The target was an amino-acid acetyltransferase from Pseudomonadota, and the starting design was a 115-residue nanobody, numbered here sequentially along its chain.

Target sequence: MKLTTVSNKRRLIIEIGYFSLMKRDNSVIGCAALYPYPDEKTAELGCVVVSPEYRKNGLADILLQHIETQARAQGLTQLFCLTTHTSHWFMERGFAPAALSDLPAKKQAFYNAGRRSKPYVKSLN

Starting design: QVQLVESGGGLVQAGGSLRLSCAASGFLSPFRSGYWYRQAPGKEREWVAAIFRDDGTTEYADSVKGRFTISRDNAKNTVYLQMNSLKPEDTAVYYCYVRRGGPYWGQGTQVTVSA

Structure prediction before any mutation:
């Protein structure tokens, strides 16, 4: 278990498996996930969520920045995500629309076109 | 070795047009997807347009929709950005980006749009 202190001493990010959990005092107030595909030097960014009470405070950006730092430390050069409703948030932060063929081969095999989510990618270089 | 070279930038008055080119060399096969990004002074790099190899589909940032057109010539391994009705807000360094075995960025070409 890794602990990473953000600029506010009352907030901590804890890394457990694929997840990074942001805590305030004893409560989890946000989480994000990083699922690496090292053979293709990319990773899926999953579940970037912040508790409703803490939204609009920039905490999702802190989680994203933490995930990007973690991904770069692993030698990854790209993140991707699948989203239906938050594409503008991601595009404002450097993500671009992507084709299914830009995803890892294993992820392509499990992609369900009926789910309406679309892939977005961000270069980490 | 893989290289991307942008060209076609310059100074143009508002309302004018420019066509950017990104010539790729060192690739064994055509691009999967081609992208244009831009970075204005003091801002983070932002996506502008994409073209996808498999079906030729194009996508555009809302700020350039209807004014910019991305295209490609697979025989020349080149991606283009036609920029019409240019505005001062379009002033930036424009970068091409391709993903083929890894991320590849061009060095950028300056576009300056004067009022």

The nanobody sat across the target's A96–A99 loop, the helical residues S101 and D102, and nearby strands. Binder Y35, W47 and F52 covered the loop, with W47 also reaching target M91. Binder R32 and D54 hydrogen-bonded to target S101, and binder S33, Y35 and R99 to target D102. On the strand side, binder Y97 and R99 bonded to target Q78, Y97 and W105 lay against target S123, and P103 rested on target T77. All structures and outcomes described here were computed, and none was checked by experiment.

## Mutant 1: F52I/P103Y

F52I/P103Y came out behind the starting design in the prediction. Binder F52 in CDR2 had covered target P97, A98 and A99, while P103 in CDR3 had met target T77. The mutant could not be placed reliably. Either the loss of a flat ring or the added bulk of tyrosine may have been responsible.

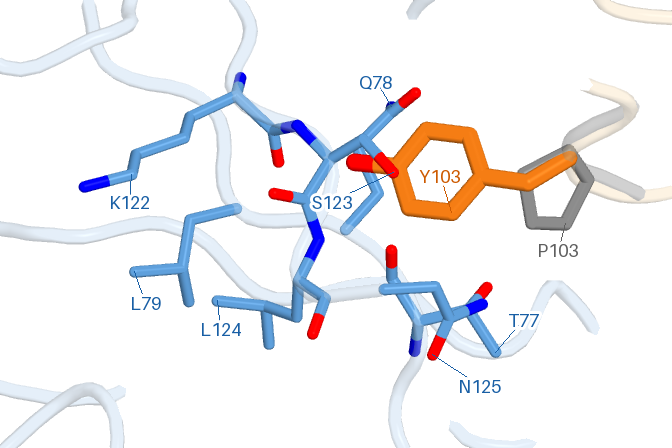
P103Y near target T77, Q78 and N125, with the mutant laid onto the earlier pose, the old side chain gray, the new one orange and target residues blue. Dashes in these pictures mark polar contacts in a single prediction; the text counts only contacts that most of the models share.

## Mutant 2: D54E/G102Q

D54E/G102Q was expected to enhance affinity and became the running best. In CDR2, the longer E54 kept the hydrogen bond to target S101, while binder position 102 in CDR3 made no lasting contact before or after. Binder R99 exchanged its bonds to target Q78 and D102 for bonds to T77 and the K41 backbone. Binder P103 gained contact with target N125, and W105 lost its bond to target S123. Neither substitution could be credited alone.

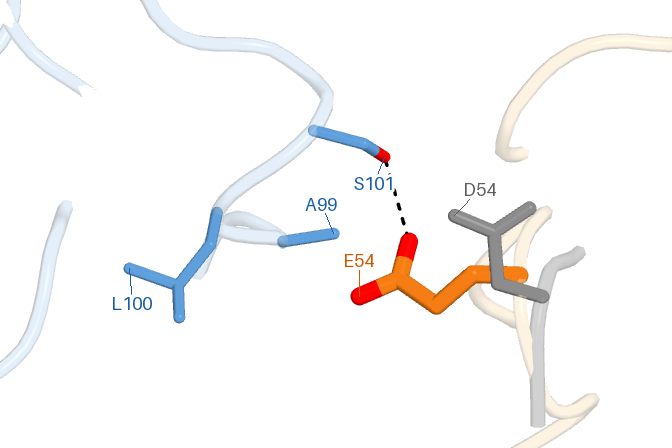
D54E beside target A99, L100 and S101.

## Mutant 3: F52E

The calculation strongly disfavored F52E. The binder's phenylalanine had lain across target P97, A98 and A99, and with glutamate no dependable binding geometry emerged. These nonpolar side chains offer nothing to compensate a buried charge, which probably compounded the loss of the ring.

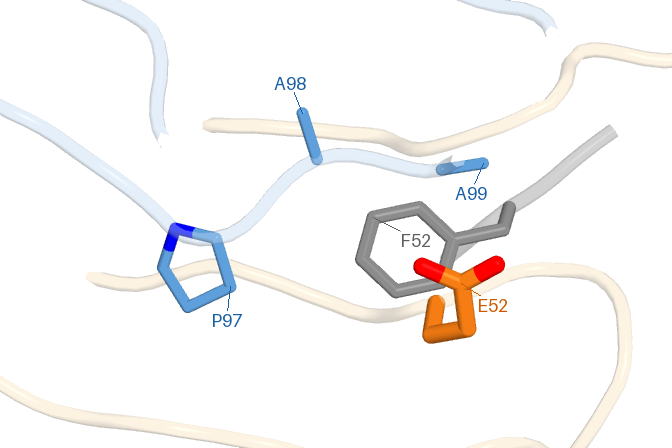
F52E at target P97, A98 and A99.

## Mutant 4: Y97R

Y97R was expected to reduce affinity sharply. Binder Y97, at the base of CDR3, had rested against target S123, whereas the arginine mutant had no well-defined placement. A flexible, charged chain was presumably a poor replacement for a rigid ring on this strand surface.

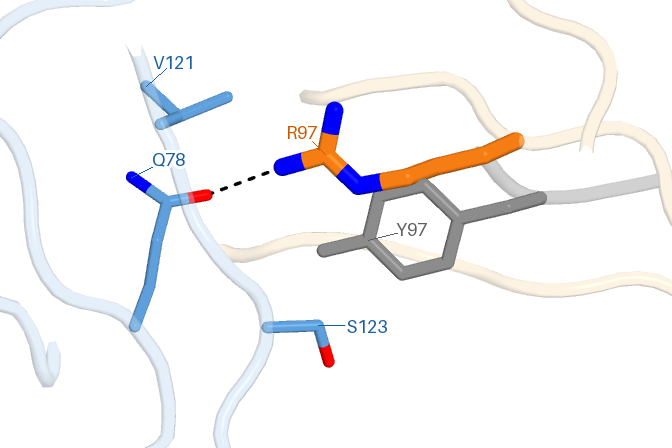
Y97R near target Q78, V121 and S123.

## Mutant 5: S33N

S33N fell far behind in the prediction. In the running best, this CDR1 serine only grazed target A99 and D102, yet replacing it left the complex uncertain. Such light contact did not explain the size of the effect, although the space may have been too tight for an amide.

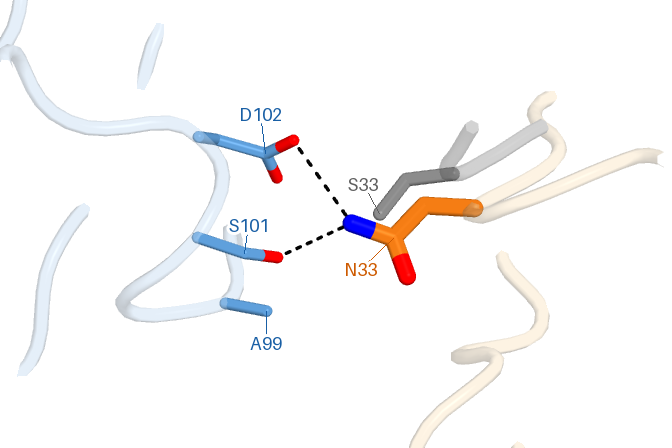
S33N near target A99, S101 and D102.

## Mutant 6: R99I/G101S

R99I/G101S, both in CDR3, was favored by the calculation and was carried forward. Binder R99 had bonded to target T77 and the backbone of E40 and K41, and had leaned on Q78. I99 lay against target D102 instead. Binder position 101 only brushed target E40 as either glycine or serine.

Elsewhere, binder R32 gained a salt bridge to target E40 and contact with D102, Y35 reached target V121, and P103 left target T77 and N125. A compact nonpolar residue at 99 may have let the surfaces fit more closely, but its share of the gain was not isolated.

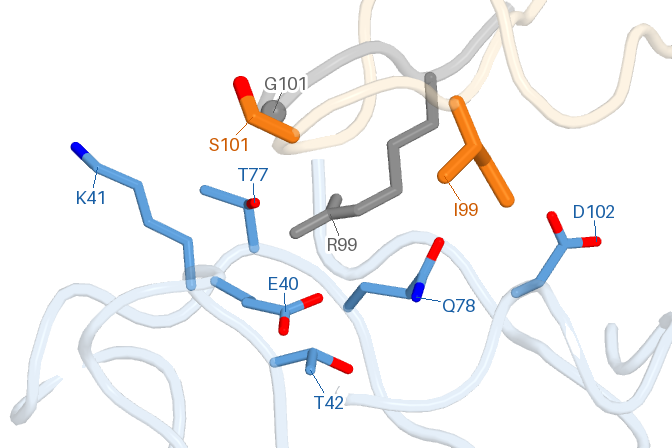
R99I/G101S among target E40, K41, T77, Q78 and D102.

## Mutant 7: S101R

Binder S101R was heavily disfavored. The serine had sat at the edge of contact with target E40. Although arginine could in principle pair with that acid, no trustworthy arrangement of the complex was found, and the serine's marginal contact gave no clear reason why.

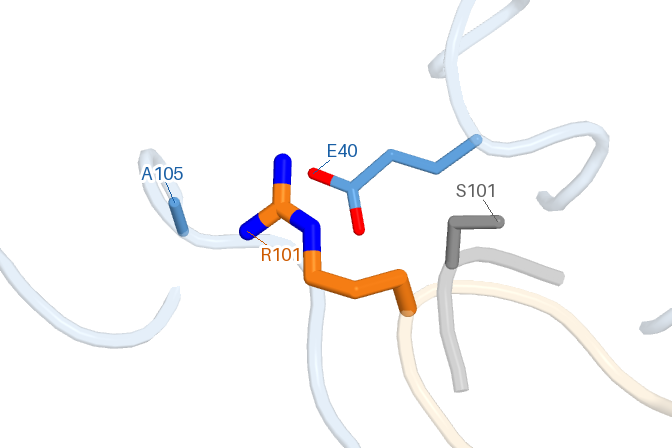
Binder S101R near target E40 and A105.

## Mutant 8: R32K/Y97L

A large reduction in affinity was predicted for R32K/Y97L. Binder R32 in CDR1 had formed a salt bridge with target E40 and bonded to the D102 backbone, while Y97 had bonded to target Q78 and lain against S123. The mutant's position on the target was unresolved. Lysine kept the charge, but leucine removed both ring and hydroxyl. Given the Y97R result, the loss of tyrosine was a plausible contributor.

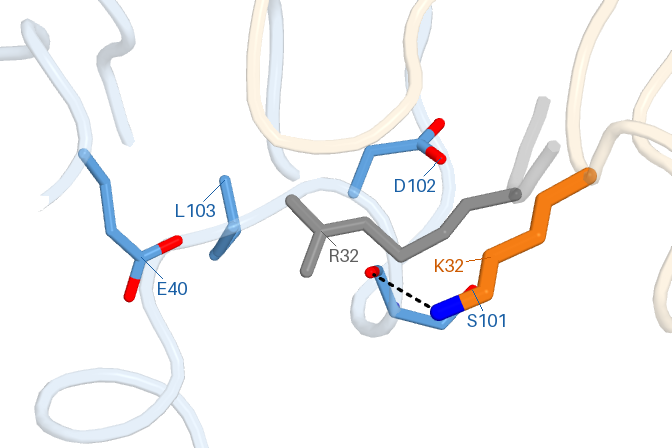
R32K beside target E40, S101, D102 and L103.

## Mutant 9: P103G

P103G came out ahead in the prediction and replaced the running best. The CDR3 proline had pressed against target Q78, which glycine hardly reached, while binder E54 gained close contact with target S101. Since local contact decreased, the benefit may have come from a freer backbone or from relief of crowding.

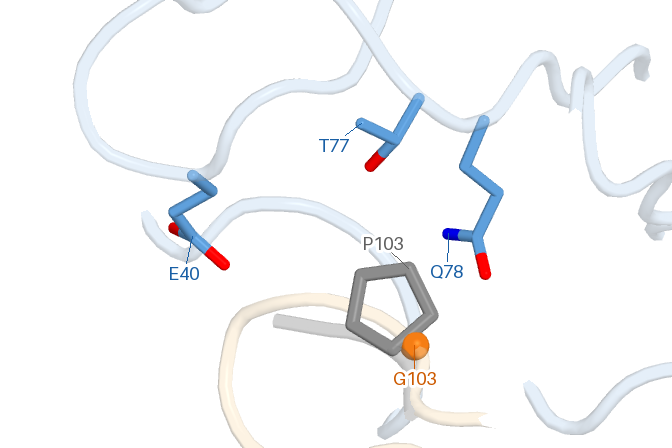
P103G near target E40, T77 and Q78.

## Mutant 10: I99T

I99T was expected to reduce affinity substantially. Threonine replaced the isoleucine's packing against target D102 with a hydrogen bond to the same residue, and binder Y35 lost contact with target V121. Both side chains are β-branched, so the result suggested that nonpolar bulk was worth more here than an added polar bond.

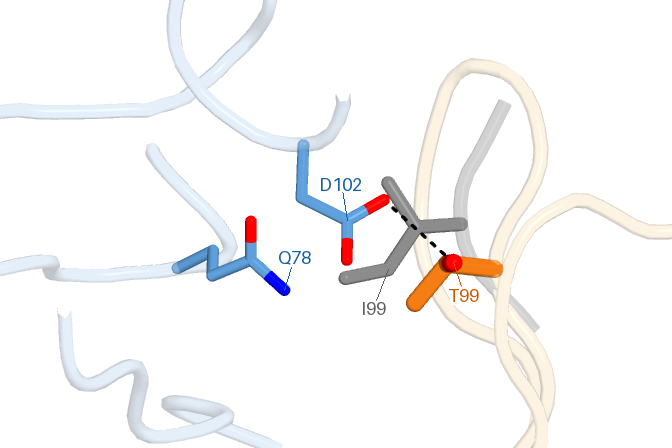
I99T near target Q78 and D102.

## Mutant 11: F52Y/R53S

The CDR2 mutant F52Y/R53S finished well behind the running best in the prediction. Y52 still covered target P97, A98 and A99 and added a hydrogen bond to the P97 backbone. Binder position 53 had no persistent contact as either residue. The contacts did not account for the loss, which could have come from burying the hydroxyl or from an indirect role of R53.

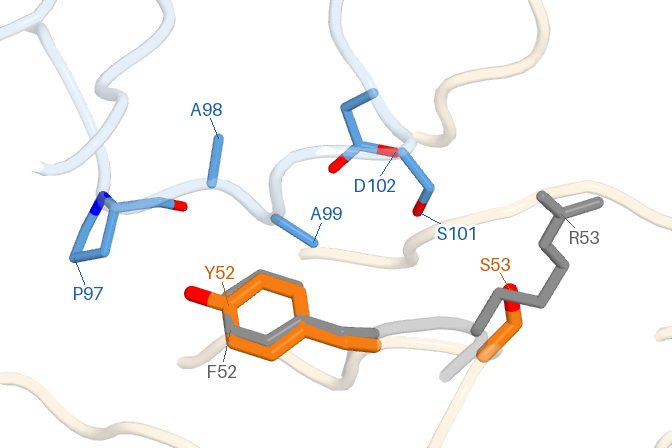
F52Y/R53S near target P97, A98, A99, S101 and D102.

## Mutant 12: F52N

F52N was strongly disfavored by the calculation. Asparagine retained contact with target A99 but no longer covered P97 or A98, and a hydrogen bond gained between binder Y35 and target D102 did not compensate. As with F52E, a smaller polar residue appeared ill suited to this nonpolar patch.

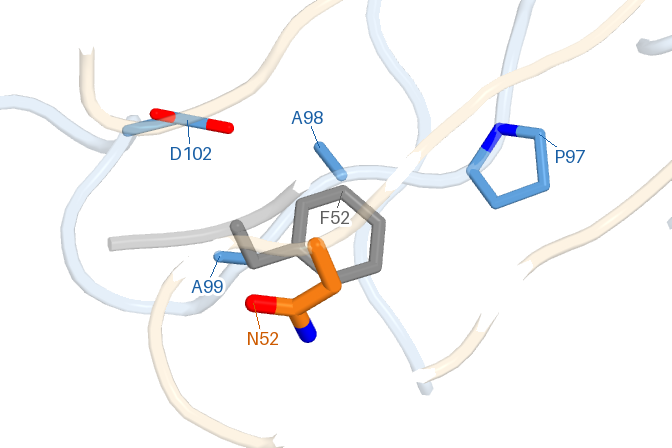
F52N near target P97, A98, A99 and D102.

## Mutant 13: R32Y/S101R

R32Y/S101R was expected to reduce affinity. By this stage binder R32 only skimmed target E40, S101, D102, L103 and Q108, and tyrosine held no stable contact. Binder R101 approached target D39 and E40 without forming a salt bridge, while R53 gained a bond to the backbone of target S101. The earlier S101R result cast suspicion on the arginine, but the two effects were not separated.

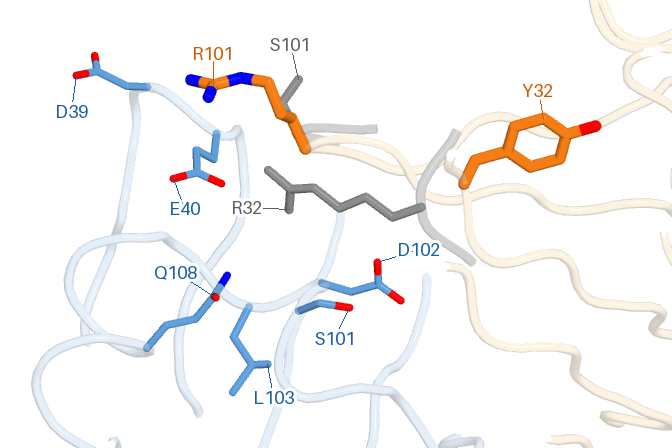
Binder R32Y/S101R near target D39, E40, S101, D102 and Q108.

## Mutant 14: S101G/Q102R

The calculation disfavored S101G/Q102R in the binder's CDR3. Before and after, position 101 lightly touched target E40, and position 102 lightly touched target E40, K41 and T77. Binder E54 lost its close packing with target S101. The new arginine found no salt bridge, but the nearly unchanged local contacts left the cause unclear.

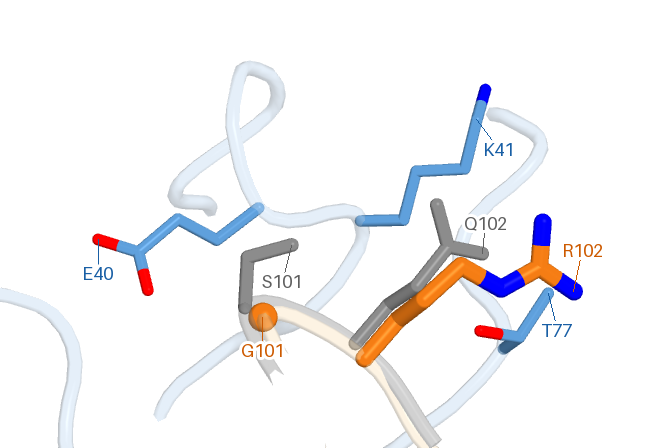
Binder S101G/Q102R near target E40, K41 and T77.

## Mutant 15: Y35M/F52L

Y35M/F52L came out far behind in the prediction. In CDR1, M35 kept contact with target V121 and reached A98, but gave up the tyrosine's contact with A96 and its bond to the P97 backbone. L52 retained only A98 from the phenylalanine's patch. Binder R32 and S33 gained contacts with target S101 and D102, respectively, while E54 lost its packing with target S101. Neither new side chain engaged target P97, suggesting that hydrophobicity alone could not replace the rings.

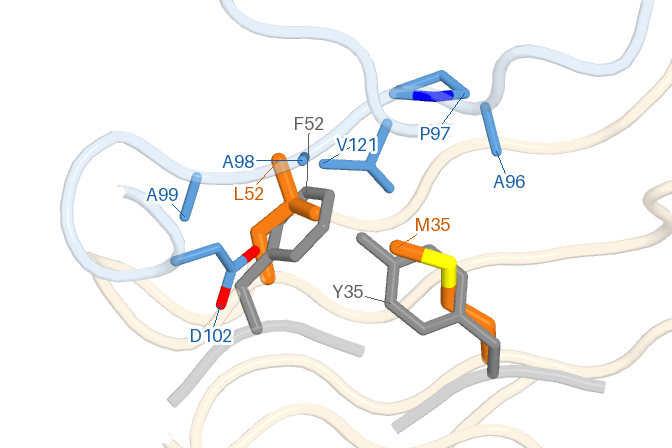
Y35M/F52L along target A96–A99, with D102 and V121.

## Mutant 16: R32N

R32N was expected to enhance affinity and became the running best. In place of the arginine's glancing contacts, the shorter asparagine formed a hydrogen bond to the backbone of target S101, and the backbone of binder S33 gained one to target D102. Binder Y35 and E54 lost packing with target V121 and S101, respectively. A short amide probably matched the exposed backbone better than a long, loosely held side chain.

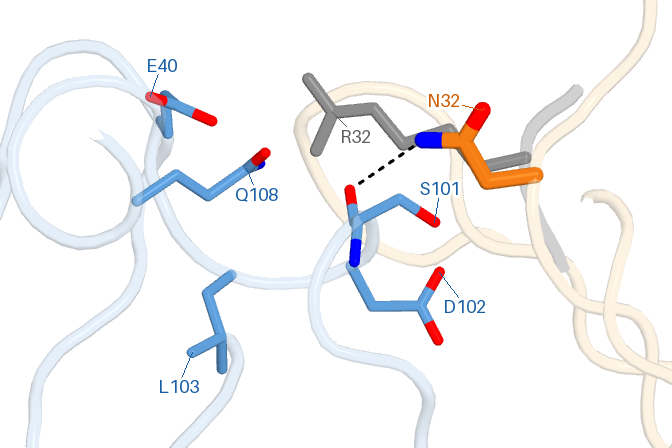
R32N beside target E40, S101, D102, L103 and Q108.

## Final design

The best design overall carried R32N/D54E/R99I/G101S/G102Q/P103G. It came out far ahead of the start in the prediction, and its interface was modelled with confidence.

Final sequence: QVQLVESGGGLVQAGGSLRLSCAASGFLSPFNSGYWYRQAPGKEREWVAAIFREDGTTEYADSVKGRFTISRDNAKNTVYLQMNSLKPEDTAVYYCYVIRSQGYWGQGTQVTVSA

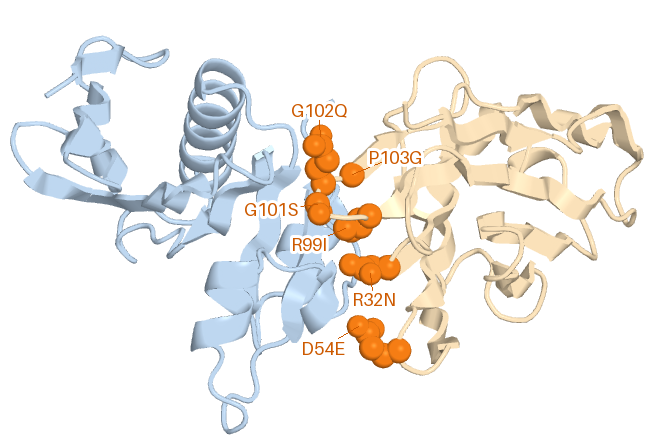
The final complex, with the target pale blue, the binder pale orange and side chains that differ from the start shown as orange spheres.

## What the predictions favored for this target

The predictions favored aromatic coverage of the target's A96–A99 loop, provided by binder F52, Y35 and W47, with Y35 also bonding to the P97 backbone. Every mutant that replaced F52 fell behind, although only the glutamate and asparagine were tested alone. Around target S101 and D102, the calculation favored the hydrogen bonds of a short amide at binder position 32 and a small serine at 33, with E54 also bonding to target S101.

On the strand side, the preferred arrangement placed nonpolar I99 against target D102 and V121, kept Y97 at target Q78 and S123, and used glycine at binder position 103. Framework residues W105 and R45 bonded to target S123 and the N125 backbone, and E59 in CDR2 touched target P97, but these positions were not varied.

The predictions argued against polar replacements for F52, threonine at 99, a larger residue at 33 and loss of the tyrosine at 97. Mutants with arginine at binder position 101 or 102 also fell behind, despite the nearby target E40. An added hydrogen bond did not make up for lost nonpolar packing at position 52 or 99.